# Reading a nanobody's interface with SdhE

Our starting design is a 119-residue nanobody set against a largely helical surface of the FAD assembly factor SdhE from Liberibacter. Every structure and binding effect here is predicted by computation, not measured at the bench.

Target: MKKNMNLQCRKIVYRCWRRGTREMDLILGSFVDHFILELSSVELTMLESIIEEDDSNLFKWFTGMEKPPEYLRTPIFKKIYDYYSNNLDRKNMLGSLQ

Starting design: QVQLQESGGGLVQAGGSLRLSCAASERISSLYLIGWYRQAPGKEREFVATIASDGHKLYADSVKGRFTISRDNAKNTVYLQMNSLKPEDTAVYYCAAVLRRGARLYFYWGQGTQVTVSS

Co-folded model of the target and the binder:
């Protein structure tokens, strides 16, 4: 069954919705609202490494303007990218497919 | 700060097995993550496997069922057991670690070890 949301998960959800831009709130926040209880401990750890990055960099990476650095090219990054690409208005995906 | 030393690479025939080792200068039980990436000639470095401090593991789809990551805290070493090797597994394999210091995460790479799988 699904585990109760522990302190680590609550902190992650909080941080994902408290970004410096509305666009990054939507990218990270909508992802965690959907997936947070399904992520394994290792996936949560990898997600924490992503959310430590600057919003300007994350926006460029998740919209496809730049490739992320190699250490972030992980299954969890791809899961966020794919979720955003498939589940949000294409207008809000400025250049992400380029 | 964290030094990583890979070993165990070599030449092996398709269908064969190799075991890679990564020795760390920090206790592996205190590392946030430790794992493996690989880089084939002319390709970008790609994720292979990682193990978290609590023992949970994650694998790339291309290696699931064939590769096993494990650790031996007493030997301060992480292993990648590679079975049913294919020519497309040919690459330089890099150990990678994440260390948490306060609120910051630090990323470290090893020097790499060559794995060559012949047909």
């Amino acid at each position: 069954m699904k585990k109760n949301m522990n302190l680590q998960c609550r902190k992650i959800v909080y941080r994902c919705w408290r970004r410096g831009t509305r666009e990054m709130d939507l990218i990270l926040g909508s992802f965690v609202d959907h997936f947070i209880l399904e992520l394994s401990s290792v996936e949560l750890t990898m997600l924490e490494s992503i959310i430590e990055e600057d919003d300007s960099n994350l926006f460029k990476w998740f919209t496809g303007m730049e490739k992320p650095p190699e250490y972030l090219r992980t299954p969890i990054f791809k899961k966020i990218y794919d979720y955003y690409s498939n589940n949000l208005d294409r207008k809000n995906m400025l250049g992400s497919l380029q | 700060q964290v030094q990583l030393q890979e070993s165990g690479g070599g030449l092996v025939q398709a269908g064969g097995s190799l075991r890679l080792s990564c020795a760390a200068s920090e206790r592996i039980s205190s590392l946030y993550l430790i794992g493996w990436y690989r880089q084939a000639p002319g390709k970008e470095r790609e994720f292979v496997a990682t193990i978290a401090s609590d023992g949970h593991k994650l694998y790339a789809d291309s290696v699931k069922g064939r590769f096993t990551i494990s650790r031996d805290n007493a030997k301060n070493t992480v292993y990648l057991q590679m079975n049913s090797l294919k020519p497309e597994d040919t690459a330089v394999y890099y150990c990678a670690a994440v260390l948490r210091r306060g609120a910051r995460l630090y990323f470290y790479w090893g020097q790499g070890t060559q794995v060559t799988v012949s047909s």

Numbering runs sequentially along each chain rather than by an antibody scheme.

Of the nanobody's three binding loops, CDR1 rests on target Thr45, CDR2 covers target Ser41, Val42 and Met46, and CDR3 reaches target Ser49, Glu52 and Tyr71. The framework joins in: its Phe47 lies against target Met46 and Pro75, its Glu44 forms salt bridges with target Lys67 and Arg73, and its Arg45 pairs with target Glu70.

Each replacement is made in the nanobody, on the best design so far, and is judged against that design.

## CDR2 beside the target's Val42 and Met46

Problem: State whether p.Ala52Lys is favourable or unfavourable for binding.

Solution: Strongly unfavourable, by prediction. Ala52 sits against target Val42, whereas the lysine design finds no reliable placement. A long, charged side chain probably fits poorly here, though there are no new contacts to inspect.

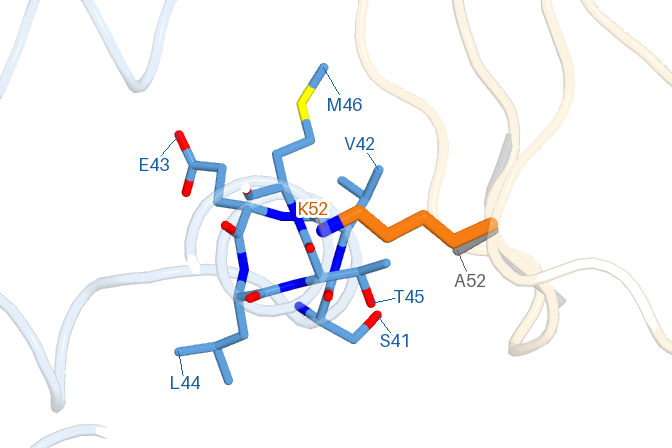
p.Ala52Lys laid onto the earlier pose near target Ser41, Val42 and Thr45, with the old side chain gray, the new one orange and target residues blue. Here and below, any dashes link polar atoms that lie close in one sampled model; some don't hold up in repeat predictions, and the text doesn't count them.

Problem: Would p.Thr50Tyr be considered an affinity-maturing change?

Solution: No, it sharply erodes predicted affinity. Thr50 touches target Met46; with tyrosine, the arrangement of the complex becomes uncertain. The ring may need more room than this spot offers.

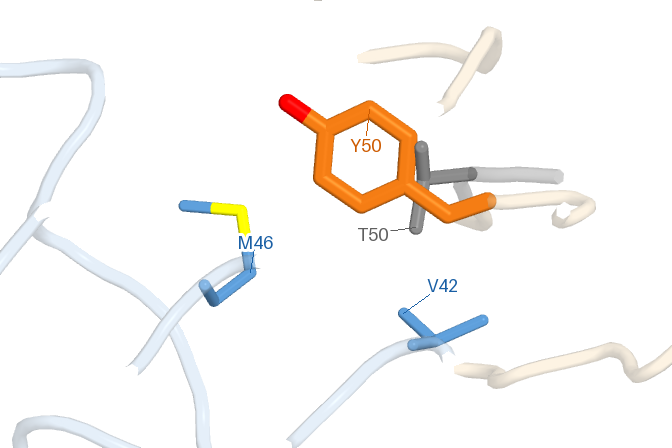
p.Thr50Tyr beside target Val42 and Met46.

Problem: What's the verdict on p.Thr50Glu?

Solution: Unfavourable, with far weaker binding expected. Again, threonine's contact with target Met46 gives way to an unsettled complex. Both replacements suggest that this greasy patch prefers a compact, uncharged neighbour.

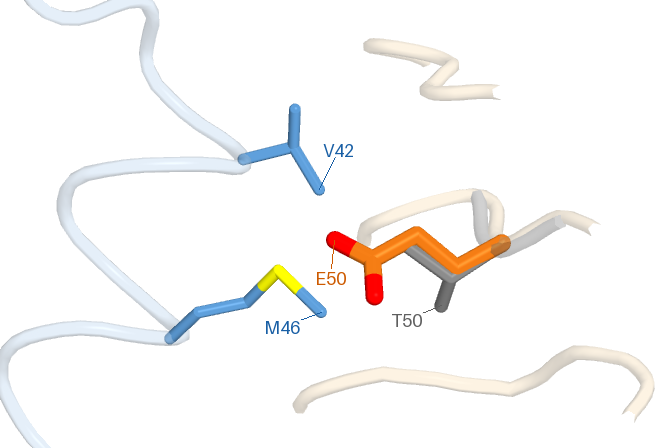
p.Thr50Glu laid onto the earlier pose, with target Val42 and Met46.

Problem: Identify the impact of p.His56Ile on binding strength.

Solution: Computed binding strength is essentially unaffected. Isoleucine keeps histidine's contact with target Val42 but cannot make its hydrogen bond to target Ser41. That bond may be worth little, or hydrophobic contact may compensate.

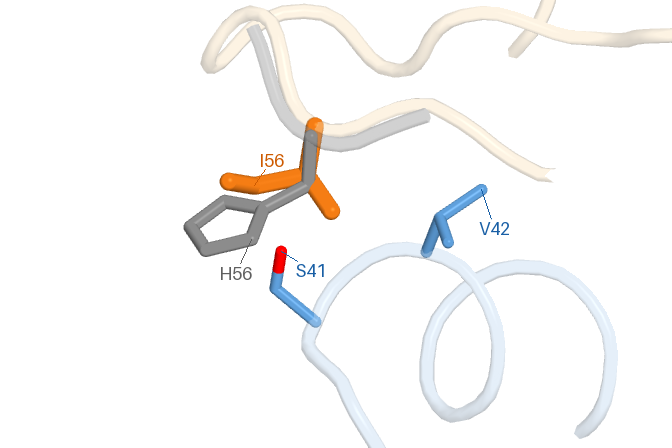
p.His56Ile beside target Ser41 and Val42.

## CDR3 and CDR1 along the helical face

Problem: Is p.Ala103His favourable or unfavourable for binding?

Solution: Neither; it looks neutral in the model. Both side chains only graze target Glu52, so the added ring gains no real partner.

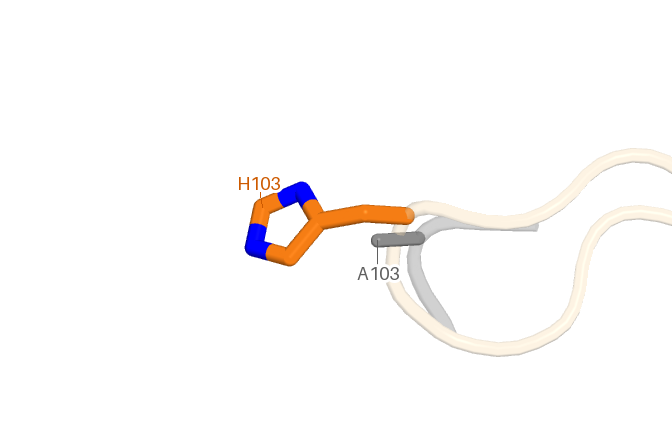
p.Ala103His, with no target residue near enough to draw.

Problem: Would p.Tyr32Met count as affinity maturation?

Solution: No, predicted affinity stays flat. Methionine still leans on target Thr45 but loses tyrosine's hydrogen bond to target Glu48. The nanobody's Arg100 gains a salt bridge to that glutamate, perhaps balancing the loss. We keep the starting design.

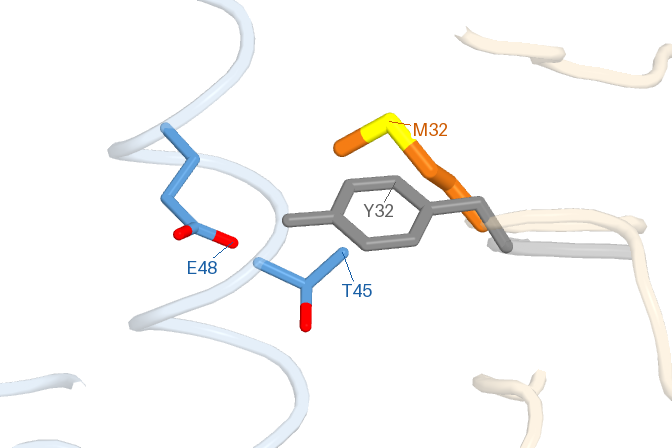
p.Tyr32Met beside target Thr45 and Glu48.

Problem: What's the verdict on p.Phe107His?

Solution: Favourable: predicted binding improves greatly, and this becomes the best design so far. Both rings rest against target Tyr71, so the contacts do not explain the gain. Histidine is smaller and more polar, which may suit the surroundings.

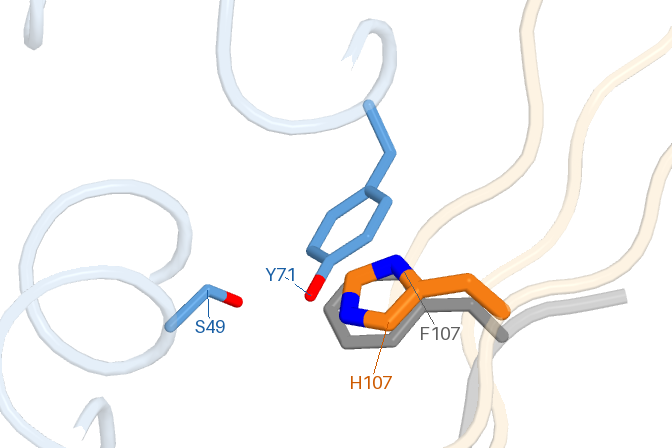
p.Phe107His beside target Ser49 and Tyr71.

## Around the target's Ser41 and Tyr71

Problem: Identify the impact of p.His56Asp on this binder's strength.

Solution: Modelled binding strength increases, and we carry Asp56 forward. Histidine hydrogen-bonds to target Ser41 and touches target Val42; aspartate nestles against both and hydrogen-bonds to their backbone. These residues begin a helix, where exposed backbone NH groups welcome a negative charge, a plausible source of the gain.

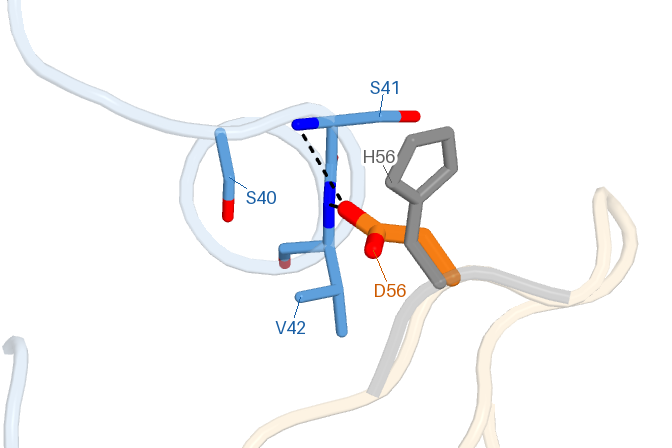
p.His56Asp beside target Ser40, Ser41 and Val42.

Problem: State whether p.His107Arg helps or hinders binding.

Solution: Neither, according to the prediction, so His107 stays. Arginine keeps the contact with target Tyr71 and adds a salt bridge to target Glu53, while the nanobody's Trp109 loses contact with target Glu70. An extra charge pair need not bring a net gain.

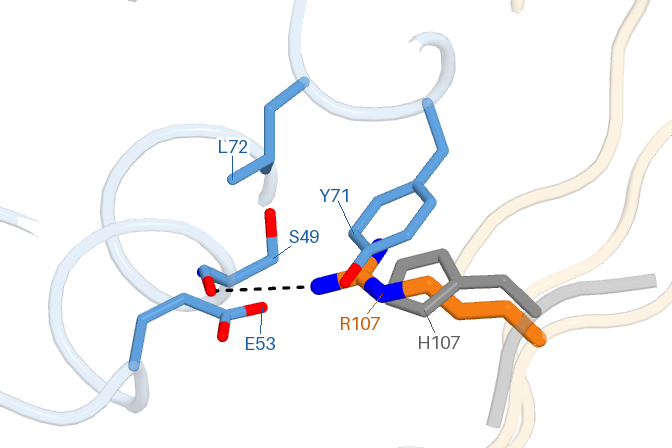
p.His107Arg among target Ser49, Glu53, Tyr71 and Leu72.

## CDR1 over the target's Thr45

Problem: Would p.Tyr32Ala be an affinity-maturing change?

Solution: Yes, it raises predicted affinity, and Ala32 joins the best design so far. Tyrosine lies against target Thr45 and Glu48, hydrogen-bonding to the latter; alanine merely brushes that threonine. Elsewhere, the nanobody's Leu33 and Thr50 gain contact with target Val42, and its Arg100 pairs with target Glu48. Its Leu33, Tyr37 and Phe47 let go of target Met46, Tyr71 and Thr74, respectively.

The Arg100 bridge also appears with methionine, without benefit, so it is unlikely to be the whole explanation. Perhaps a small side chain lets the interface settle differently.

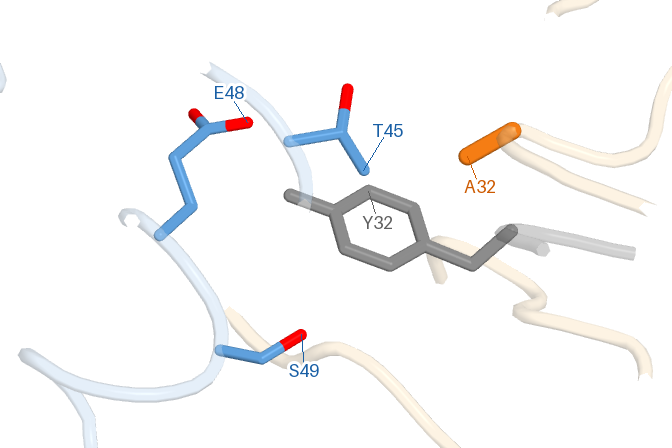
p.Tyr32Ala beside target Thr45, Glu48 and Ser49.

Problem: What's the verdict on p.Leu33Tyr?

Solution: Unfavourable, with weaker binding predicted. Tyrosine retains leucine's contacts with target Val42 and Thr45 and adds target Met46. The nanobody's Ala52 and Leu105 also reach target Val42 and Thr45, respectively. These gains do not explain the decline, though accommodating a bulky ring may carry a cost.

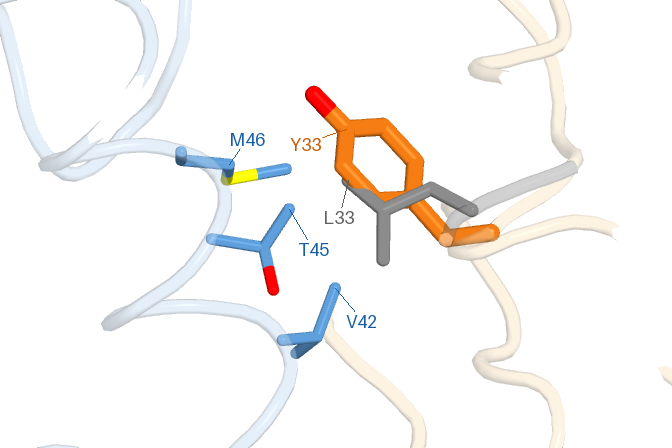
p.Leu33Tyr beside target Val42, Thr45 and Met46.

## The CDR3 and CDR2 sides of the interface

Problem: Identify the effect of p.Arg104Gly on binding strength.

Solution: Predicted strength is about the same. Arginine only skims target Glu52, and glycine makes no lasting contact. The nanobody's Leu105 loses both its packing and its backbone hydrogen bond with that glutamate, apparently at little net cost.

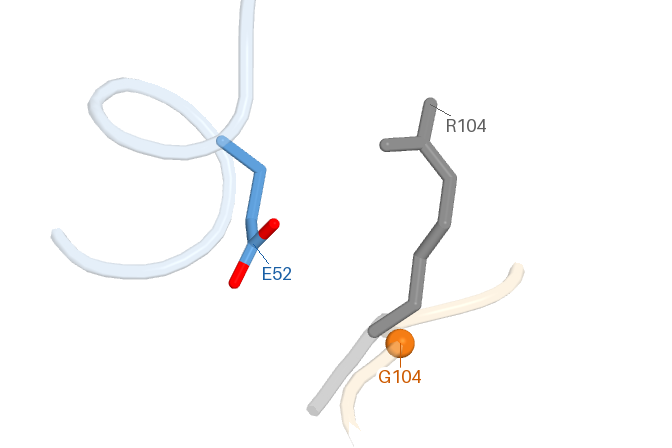
p.Arg104Gly near target Glu52.

Problem: State whether p.Asp56Glu is favourable or unfavourable.

Solution: Neither; computed binding holds level. Aspartate now hydrogen-bonds to target Ser40 and Ser41 and to the backbone of target Ser41 and Val42, whereas glutamate hardly meets any of them. The contacts alone would suggest a loss; retaining negative charge near the start of the helix may be what matters.

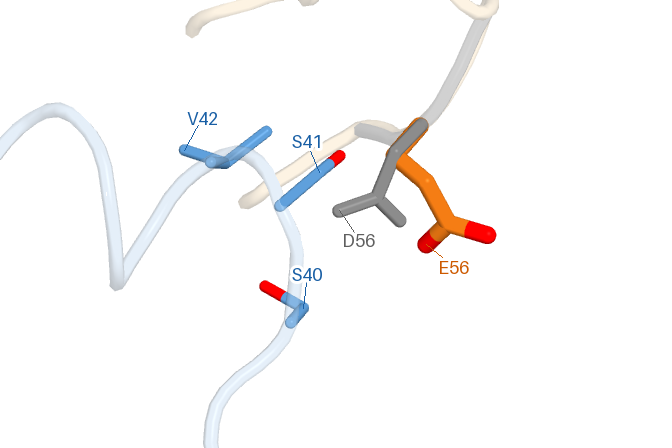
p.Asp56Glu beside target Ser40, Ser41 and Val42.

Problem: Would p.Arg101Gly mature affinity?

Solution: No, modelled affinity stays flat. Neither residue holds a persistent contact with the target, so there is probably little to lose.

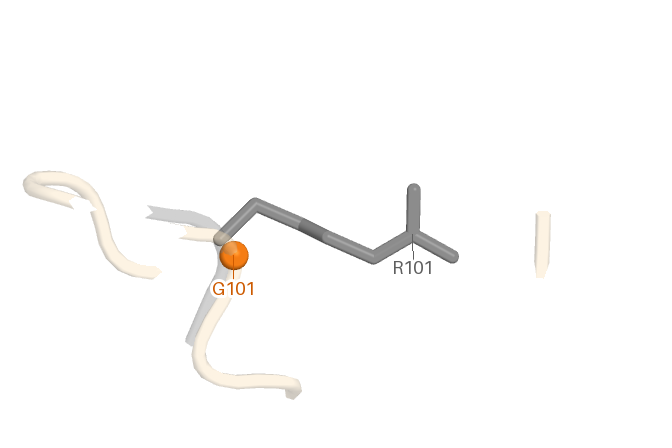
p.Arg101Gly, with no target residue within drawing range.

Problem: What's the verdict on p.Asp56Phe?

Solution: Unfavourable: binding is expected to weaken. Aspartate's hydrogen bonds vanish, leaving only glancing contact with target Ser40, Ser41 and Val42. Glutamate loses those bonds too without a penalty, which strengthens the inference that charge matters here.

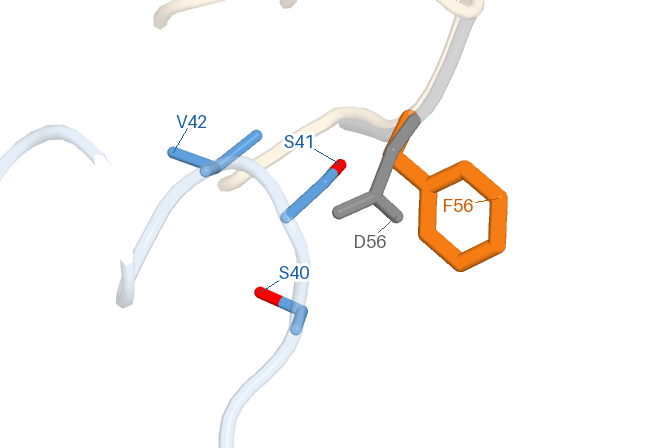
p.Asp56Phe beside target Ser40, Ser41 and Val42.

Problem: Identify the impact of p.Leu105Trp on binding strength.

Solution: It is essentially unaffected in the prediction. Tryptophan keeps leucine's contacts with target Glu48, Ser49 and Glu52 and adds target Thr45, but the backbone hydrogen bond to target Glu52 goes.

Elsewhere in the nanobody, Leu33 gains target Met46, Thr50 loses target Val42, and Asp56 presses against target Ser41 while giving up hydrogen bonds to the target's Ser40 and Ser41 side chains. The exchanges seem to cancel.

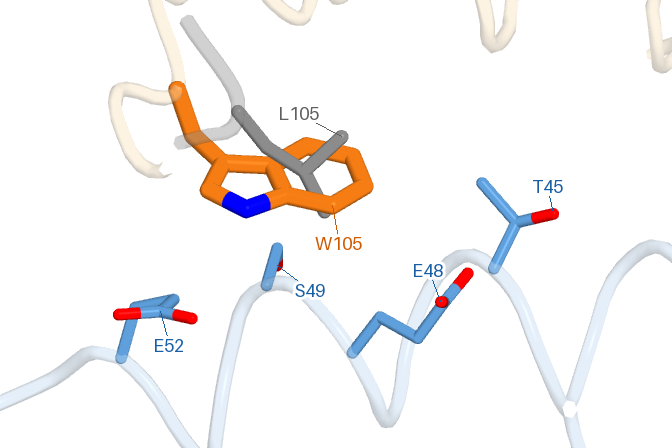
p.Leu105Trp among target Thr45, Glu48, Ser49 and Glu52.

Problem: Is p.Ala52Met favourable or unfavourable for binding?

Solution: Unfavourable, as computed. Alanine by now only lightly touches target Ser41 and Val42, and methionine lies firmly against both. However, the nanobody's Thr50 loses target Val42, and its Asp56 loses the hydrogen bond to target Ser40. Together with the lysine design, this suggests that a long side chain here crowds the interface.

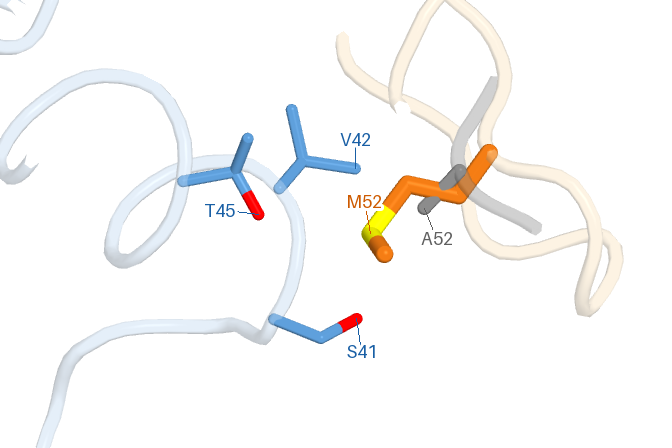
p.Ala52Met beside target Ser41, Val42 and Thr45.

## The whole interface

The best design overall carries p.Tyr32Ala/p.His56Asp/p.Phe107His. It ranks far above the start, and its interface is predicted with confidence.

Final design: QVQLQESGGGLVQAGGSLRLSCAASERISSLALIGWYRQAPGKEREFVATIASDGDKLYADSVKGRFTISRDNAKNTVYLQMNSLKPEDTAVYYCAAVLRRGARLYHYWGQGTQVTVSS

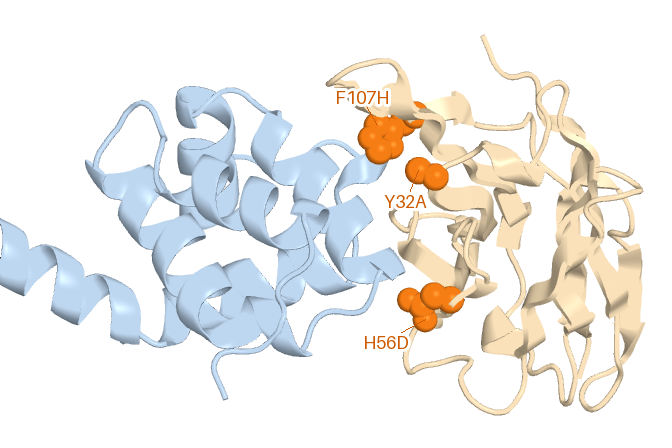
The final complex, with the target pale blue, the nanobody pale orange and the side chains of p.Tyr32Ala/p.His56Asp/p.Phe107His as orange spheres.

What, then, does SdhE want from a binder? The predictions favour a polar residue at nanobody position 107 that can still lie against target Tyr71. Histidine gives the largest gain and, in the final complex, hydrogen-bonds to target Ser49; arginine does about as well. They also favour an acidic residue at nanobody position 56, facing the start of the target helix, and a small one at position 32.

Over the patch formed by target Val42, Thr45, Met46 and Pro75, the favoured design keeps its own Leu33, Phe47, Thr50 and Leu58. Its Glu44, Arg45 and Arg100 supply salt bridges, its Asp54 hydrogen-bonds to target Ser41, and its Leu105 and Trp109 add packing. Most of these roles rest on the modelled structure alone.

The predictions tolerate the replacements tried at nanobody positions 101, 103, 104 and 105 without rewarding them. They argue against tyrosine at 33, tyrosine or glutamate at 50, long side chains at 52 and phenylalanine at 56. Around target Val42, they favour a compact fit over added bulk.